User: What surface of ferredoxin:thioredoxin reductase does this 80-residue minibinder cover?

Target: MDMETREGMKKYLKQVAEKNSWIIIRDQQTFDDLLDGLVDNKKSYGYQSCPCRLASGKRDLDRDLICPCDYAPPDIEEFDACYCNLFLSSSFYDRNLDFIVVPERRSVKIENAAIEYLDNEKNMK

Starting binder: MKEEIEENVRYLKKLARKAKTEEDLEEVIEVRHELKEEIWRKYGKESLKLIQKGLKEFWAEMMKALKRVKERERLLKLNQ

Expert: Its second and third helices cover the target's Pro51 to Ser56 loop, a hydrophobic patch around Tyr83, Phe99 and Val101, and helices carrying Leu34 and Asn112. All structures and outcomes here are a model's predictions, plausible but not checked by experiment. Each candidate is compared with the working design, the best so far.

User: What does I29N+G44M do?

Expert: Binder Ile29 rests against target Val108, Glu111 and Asn112, while Gly44, in a binder loop, grazes target Phe99. The candidate comes out behind in the prediction, with no reliable placement. Asparagine may be too polar beside Val108, though the methionine could also contribute.

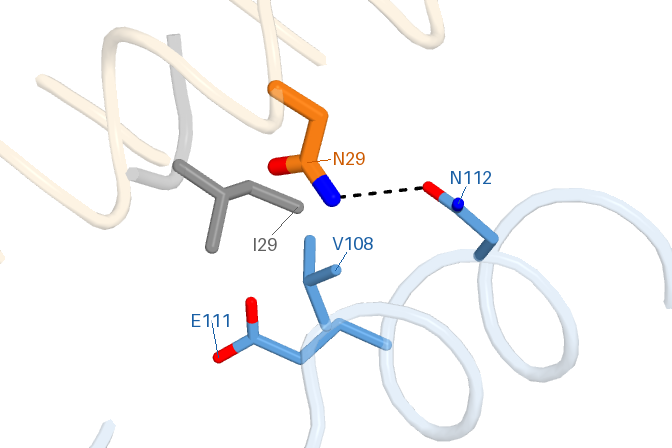
I29N, with the old side chain gray, the new one orange, and target Val108, Glu111 and Asn112 blue. Here and below, any dashes link polar atoms that lie close in one sampled model; the description keeps to bonds found in a majority of the models.

User: And H33K+K49N?

Expert: Binder His33 touches target Glu104 and hydrogen-bonds to Glu111; binder Lys49 meets target Asp33. The modelled interaction gets weaker. No dependable complex emerges, perhaps because flexible lysine cannot reproduce histidine's fit.

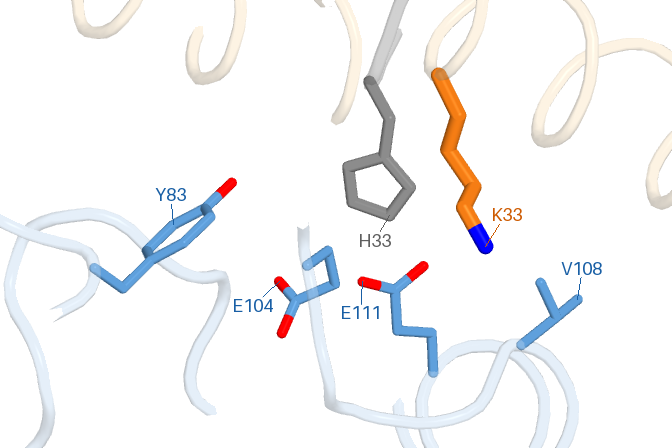
H33K near target Tyr83, Glu104, Val108 and Glu111.

User: What about H33K+L55T?

Expert: Besides the same histidine, this replaces binder Leu55, which lies along target Cys52, Arg53 and Leu54. It is predicted to weaken binding, and the placement is uncertain. Smaller, polar threonine may cover that loop poorly.

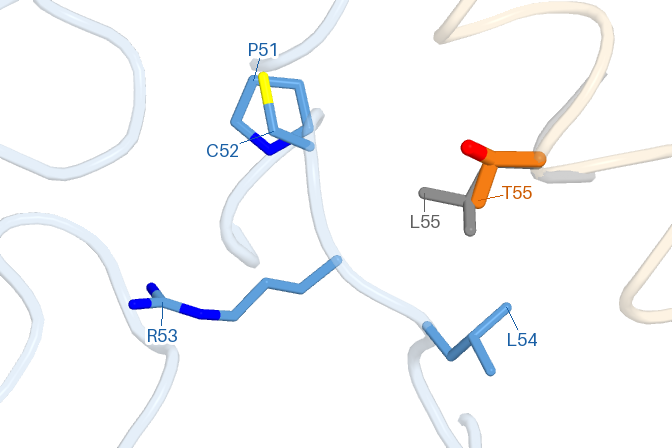
L55T beside target Pro51 through Leu54.

User: How does Q52F+K70V fare?

Expert: On the binder's third helix, Gln52 contacts target Pro51, and Lys70 skims target Glu116. The pair comes out ahead in the prediction and becomes the working design. Phe52 spans target Asp33, Leu34, Gly37, Pro51 and Cys52, while Val70 meets target Ile115 and Leu118. The added coverage probably outweighs contacts lost by binder Trp59 and Leu66.

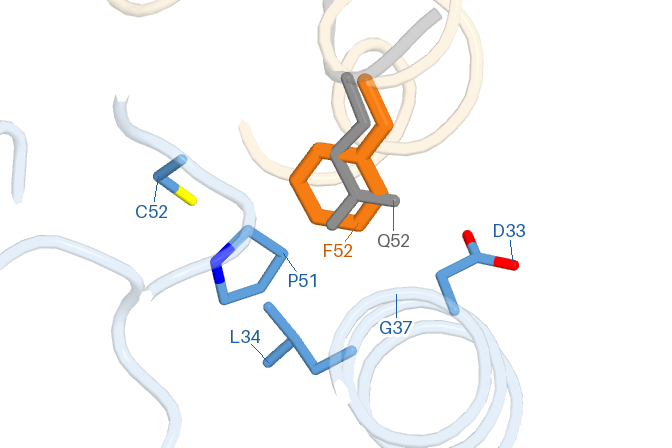
Q52F among target Asp33, Leu34, Gly37, Pro51 and Cys52.

User: What happens with E30W+W40V?

Expert: Binder Glu30 touches target Val108, and Trp40 nestles among target Cys52, Tyr83, Phe99 and Val101. This is computed to be very unfavorable, leaving no credible arrangement. Valine is probably too small for tryptophan's place, though neither change is isolated.

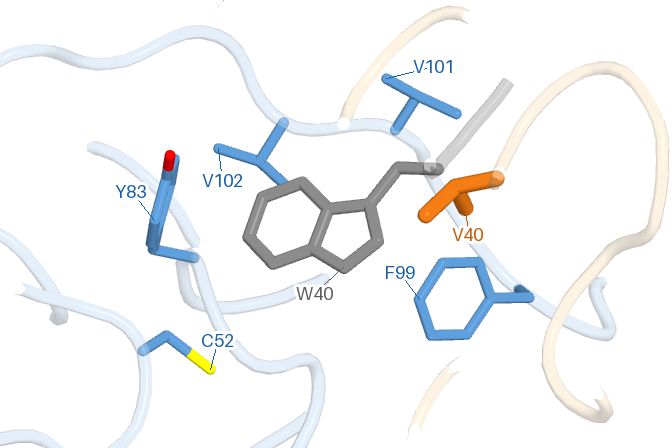
W40V facing target Cys52, Tyr83, Phe99 and Val101.

User: And L25E+E37W?

Expert: Binder Leu25 only brushes target Asn112, as Glu37 does target Val101, Pro103 and Glu104. The modelled interaction gets much weaker, and the binder has no settled position. Such light contacts don't explain it.

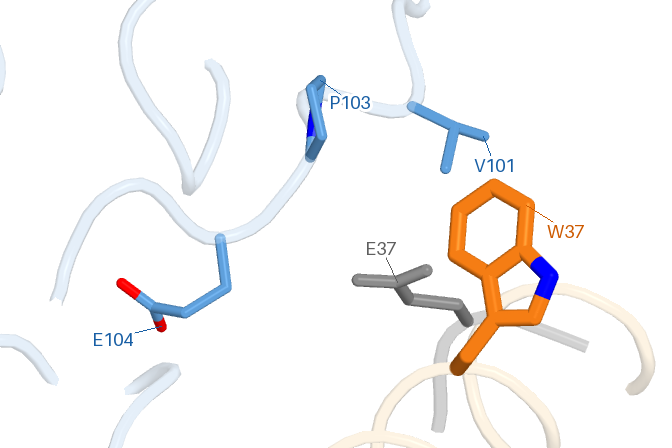
E37W overlaid on the earlier pose, near target Val101, Pro103 and Glu104.

User: What of L48R+F58I?

Expert: Binder Leu48 sits against target Leu34, and Phe58 against target Leu54. The candidate falls far behind in the prediction, without a trustworthy structure. Putting arginine's charge into a greasy contact is a plausible cause.

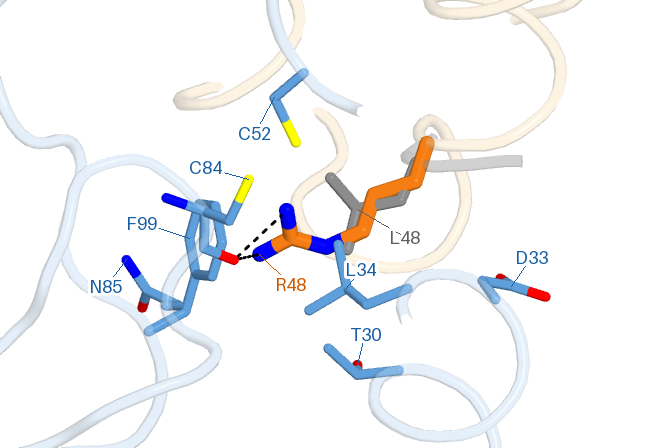
L48R near target Thr30, Asp33, Leu34 and Phe99.

User: How about I29L+L66K?

Expert: Binder Ile29 contacts target Val108, Glu111 and Asn112; Leu66 touches target Ile115. The pair is predicted to boost binding greatly and is carried forward. Leu29 keeps the same partners. Lys66 hydrogen-bonds to target Asn112's backbone and side chain while lying along Ile115 and Tyr117, so a long stem with a polar tip seems to suit this spot. Binder Glu22 also gains a hydrogen bond to Asn112, and binder Trp59 and Met62 reach Ile115.

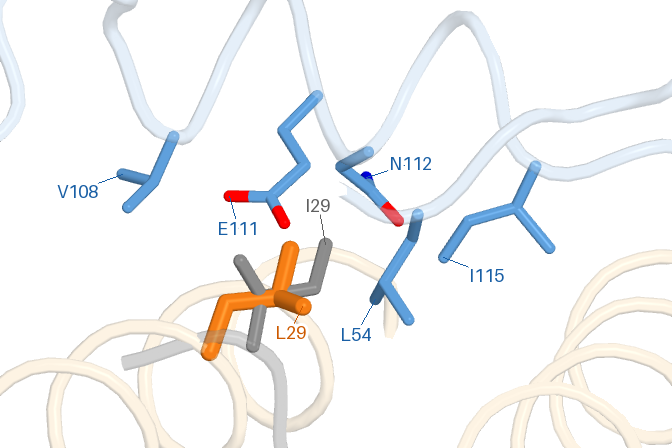
I29L beside target Val108, Glu111 and Asn112.

User: And E26D+R32N?

Expert: On the binder's second helix, Glu26 touches target Val108 and Asn112 and forms a salt bridge with Lys109; Arg32 forms one with target Glu111. The changes are computed to be favorable and join the working design. Asp26 keeps its bridge and hydrogen-bonds to Asn112, whose backbone bond with binder Glu22 also appears. Asn32 merely grazes target Leu54. The new bonds may outweigh the lost bridge.

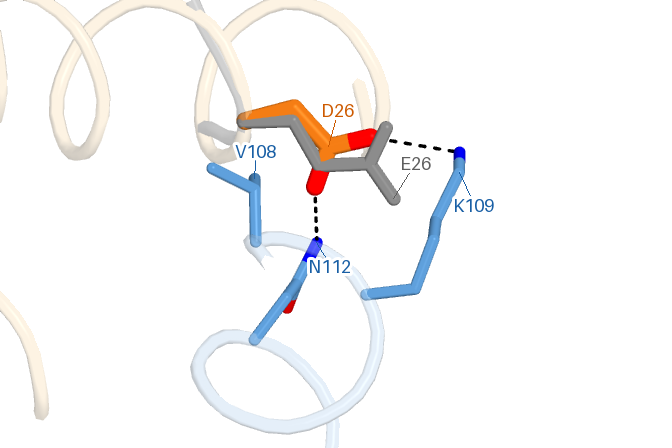
E26D with target Val108, Lys109 and Asn112.

User: What does W59M+M63K do?

Expert: Binder Trp59 covers target Leu54, Ala55, Ser56 and Ile115, hydrogen-bonding to Ala55's backbone; Met63 touches target Glu116. The modelled interaction gets stronger, so both changes stay. Met59 keeps the coverage without the bond, Lys63 hydrogen-bonds to target Ser56's backbone, and binder Lys56 now bonds to target Asn41 and Tyr45. These polar links may explain the gain.

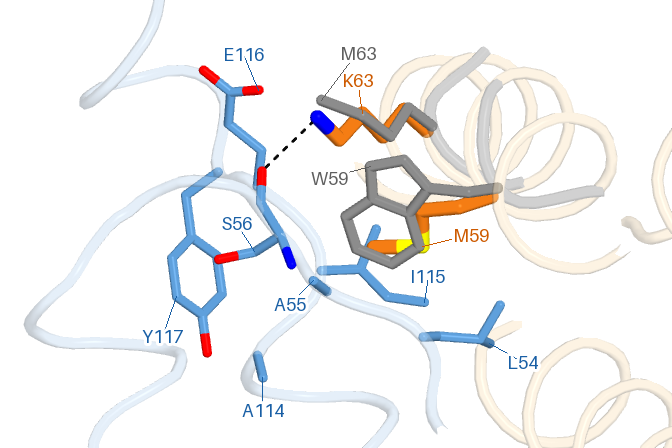
W59M+M63K near target Leu54, Ala55, Ser56, Ile115 and Glu116.

User: What about D26E+W40E?

Expert: Binder Asp26 engages target Val108, Lys109 and Asn112, and Trp40 occupies the hydrophobic patch. This is predicted to diminish binding sharply, with no clear docking. Since earlier designs accommodate Glu26, a charge in that patch is the likelier cause.

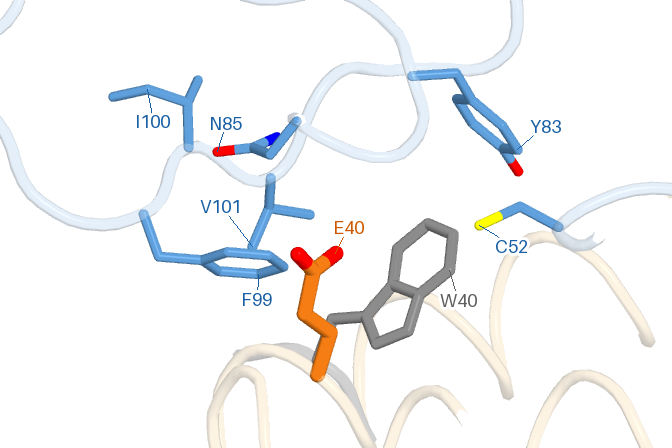
W40E overlaid on the earlier pose, by target Cys52, Tyr83, Phe99 and Val101.

User: And W40K+F52K?

Expert: This replaces that tryptophan and binder Phe52, which covers target Leu34, Gly37, Pro51 and Cys52. It comes out far behind in the prediction, and the binder shifts. Lys40 hydrogen-bonds to target Tyr83 and touches Val101 but loses Cys52 and Phe99; Lys52 hardly reaches target Pro51. Binder Glu22 and Lys36 lose contacts too. Reduced hydrophobic burial is probably responsible.

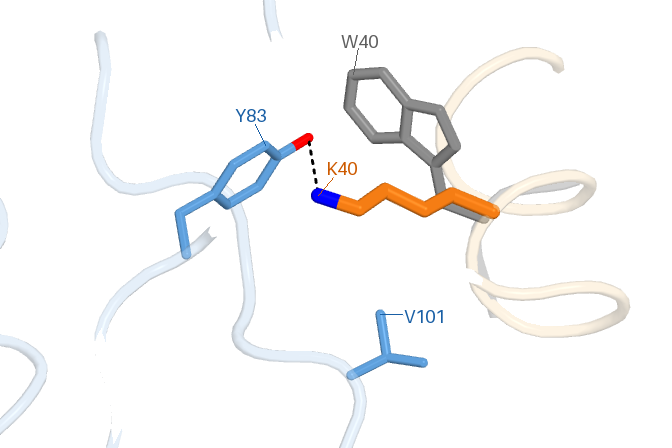
W40K by target Tyr83 and Val101, with the old binder overlaid on the new pose.

User: How does K36F+W40Y fare?

Expert: Binder Lys36, a turn from Trp40 and its patch, hydrogen-bonds to target Tyr83 and the Cys52 backbone. The pair is computed to be strongly unfavorable, with no reliable placement. Phenylalanine cannot make those bonds, and tyrosine may fill the patch less well.

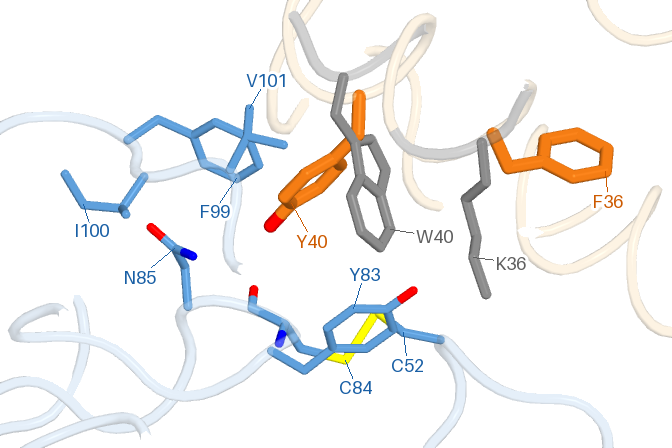
K36F+W40Y overlaid on the earlier pose, near target Cys52, Tyr83, Phe99 and Val101.

User: What of K45G+F52R?

Expert: Binder Lys45 touches target Asp27, Thr30 and Phe99 and pairs with Asp98; Phe52 lies between target Leu34 and Pro51. Predicted binding is about level, so the working design stands. Gly45 makes little contact, while Arg52 touches target Gly37, bridges to Asp40 and hydrogen-bonds to Asn41. That may offset the losses, which include binder Lys56's hydrogen bonds.

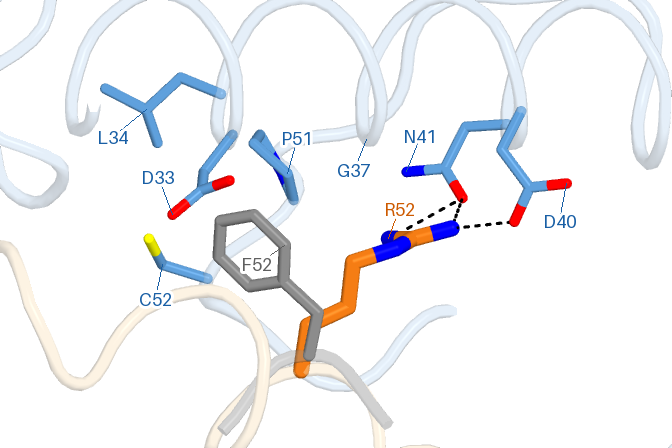
F52R among target Leu34, Gly37, Asp40, Asn41 and Pro51.

User: And L55D+K66R?

Expert: Binder Leu55 lines target Cys52 to Leu54, and Lys66 bonds to target Asn112. The modelled interaction gets weaker. Arg66 keeps those bonds but loses target Tyr117, Asp55 retains only Leu54, and binder Lys36 lets go of target Tyr83. Aspartate's charge probably suits the loop poorly.

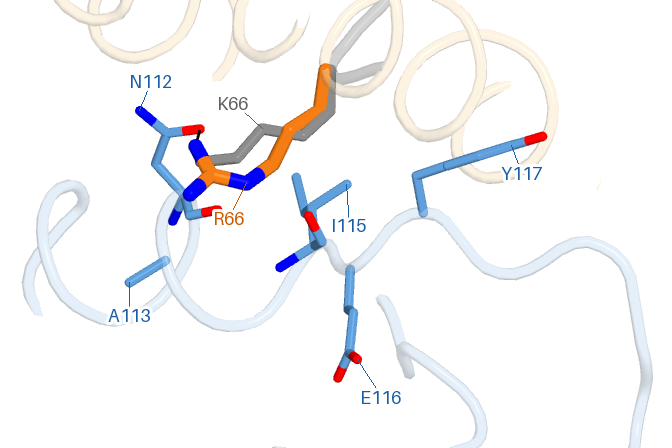
K66R beside target Asn112, Ile115 and Tyr117.

User: What happens with N32H+F58L?

Expert: Binder Asn32 skims target Leu54, and binder Phe58 rests on it. The prediction hardly moves, and neither change is kept. Both new residues contact Leu54, perhaps balancing the loss of binder Lys56's hydrogen bonds.

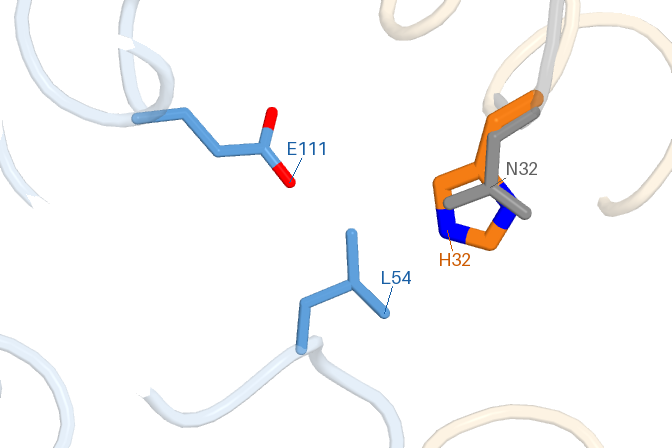
N32H near target Leu54 and Glu111.

User: How about E37V+K67I?

Expert: Binder Glu37 contacts target Val101, and Lys67 brushes target Leu118. This is predicted to weaken binding greatly, leaving the placement unresolved. The contacts offer no clear reason.

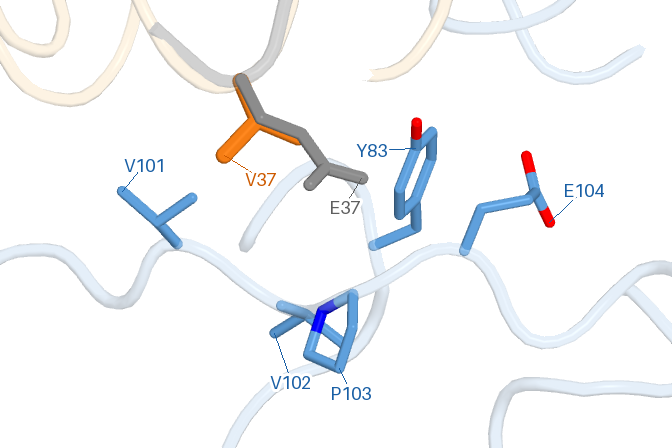
E37V overlaid on the earlier pose, by target Val101, Pro103 and Glu104.

User: And E22D+K56S?

Expert: Binder Glu22 hydrogen-bonds to target Asn112, and Lys56 to target Asn41 and Tyr45. The candidate lands far behind in the prediction, with no convincing complex. The shorter side chains may fail to reach their partners.

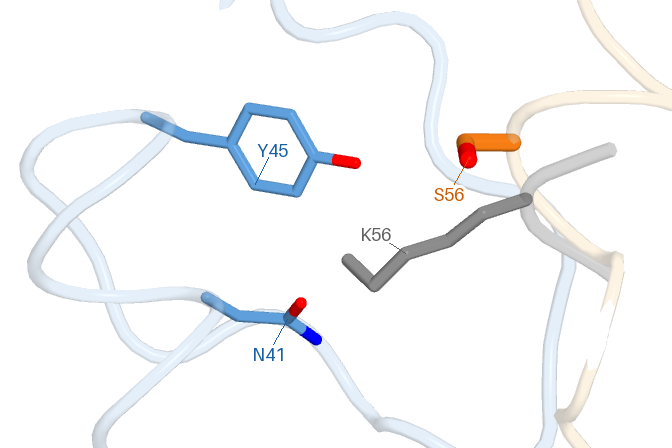
K56S overlaid on the earlier pose, near target Asn41 and Tyr45.

User: Which design ranks highest overall?

Expert: The one carrying E26D+I29L+R32N+Q52F+W59M+M63K+L66K+K70V. It comes out far ahead of the start in the prediction, with a confidently modelled interface.

Its sequence: MKEEIEENVRYLKKLARKAKTEEDLDEVLEVNHELKEEIWRKYGKESLKLIFKGLKEFMAEMKKAKKRVVERERLLKLNQ

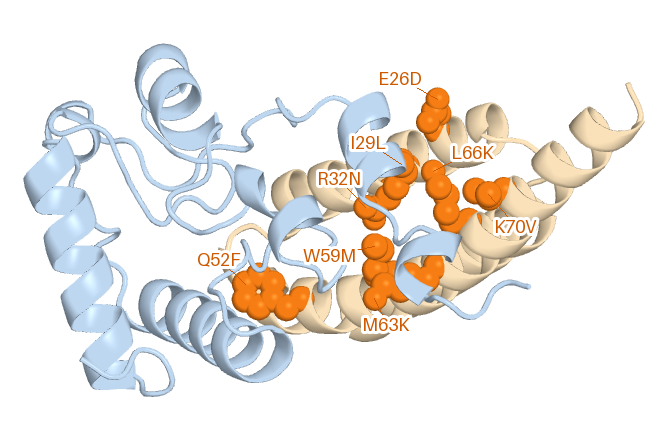
The whole complex, with the target pale blue, the binder pale orange, and side chains differing from the start as orange spheres.

User: What does this target want from a binder?

Expert: The predictions favor a hydrophobic center: binder Trp40 against target Tyr83, Phe99 and Val101, Leu48 and Phe52 by target Leu34, Leu29 by target Val108, and Leu55, Phe58 and Met59 around target Leu54. Arginine at binder position 52 and leucine at 58 appear tolerable.

Around that center they favor polar side chains of suitable reach: binder Glu22, Asp26 and Lys66 converging on target Asn112, His33 at target Glu111, and lysines 36, 56 and 63 bonding to target Tyr83, Asn41 and Ser56 respectively.

They disfavor candidates that replace binder Trp40, His33, Lys36 or Glu37, put polar or charged groups at 29, 48 or 55, or shorten 22 and 56 together. Because the changes come in pairs, each single-position preference remains an inference.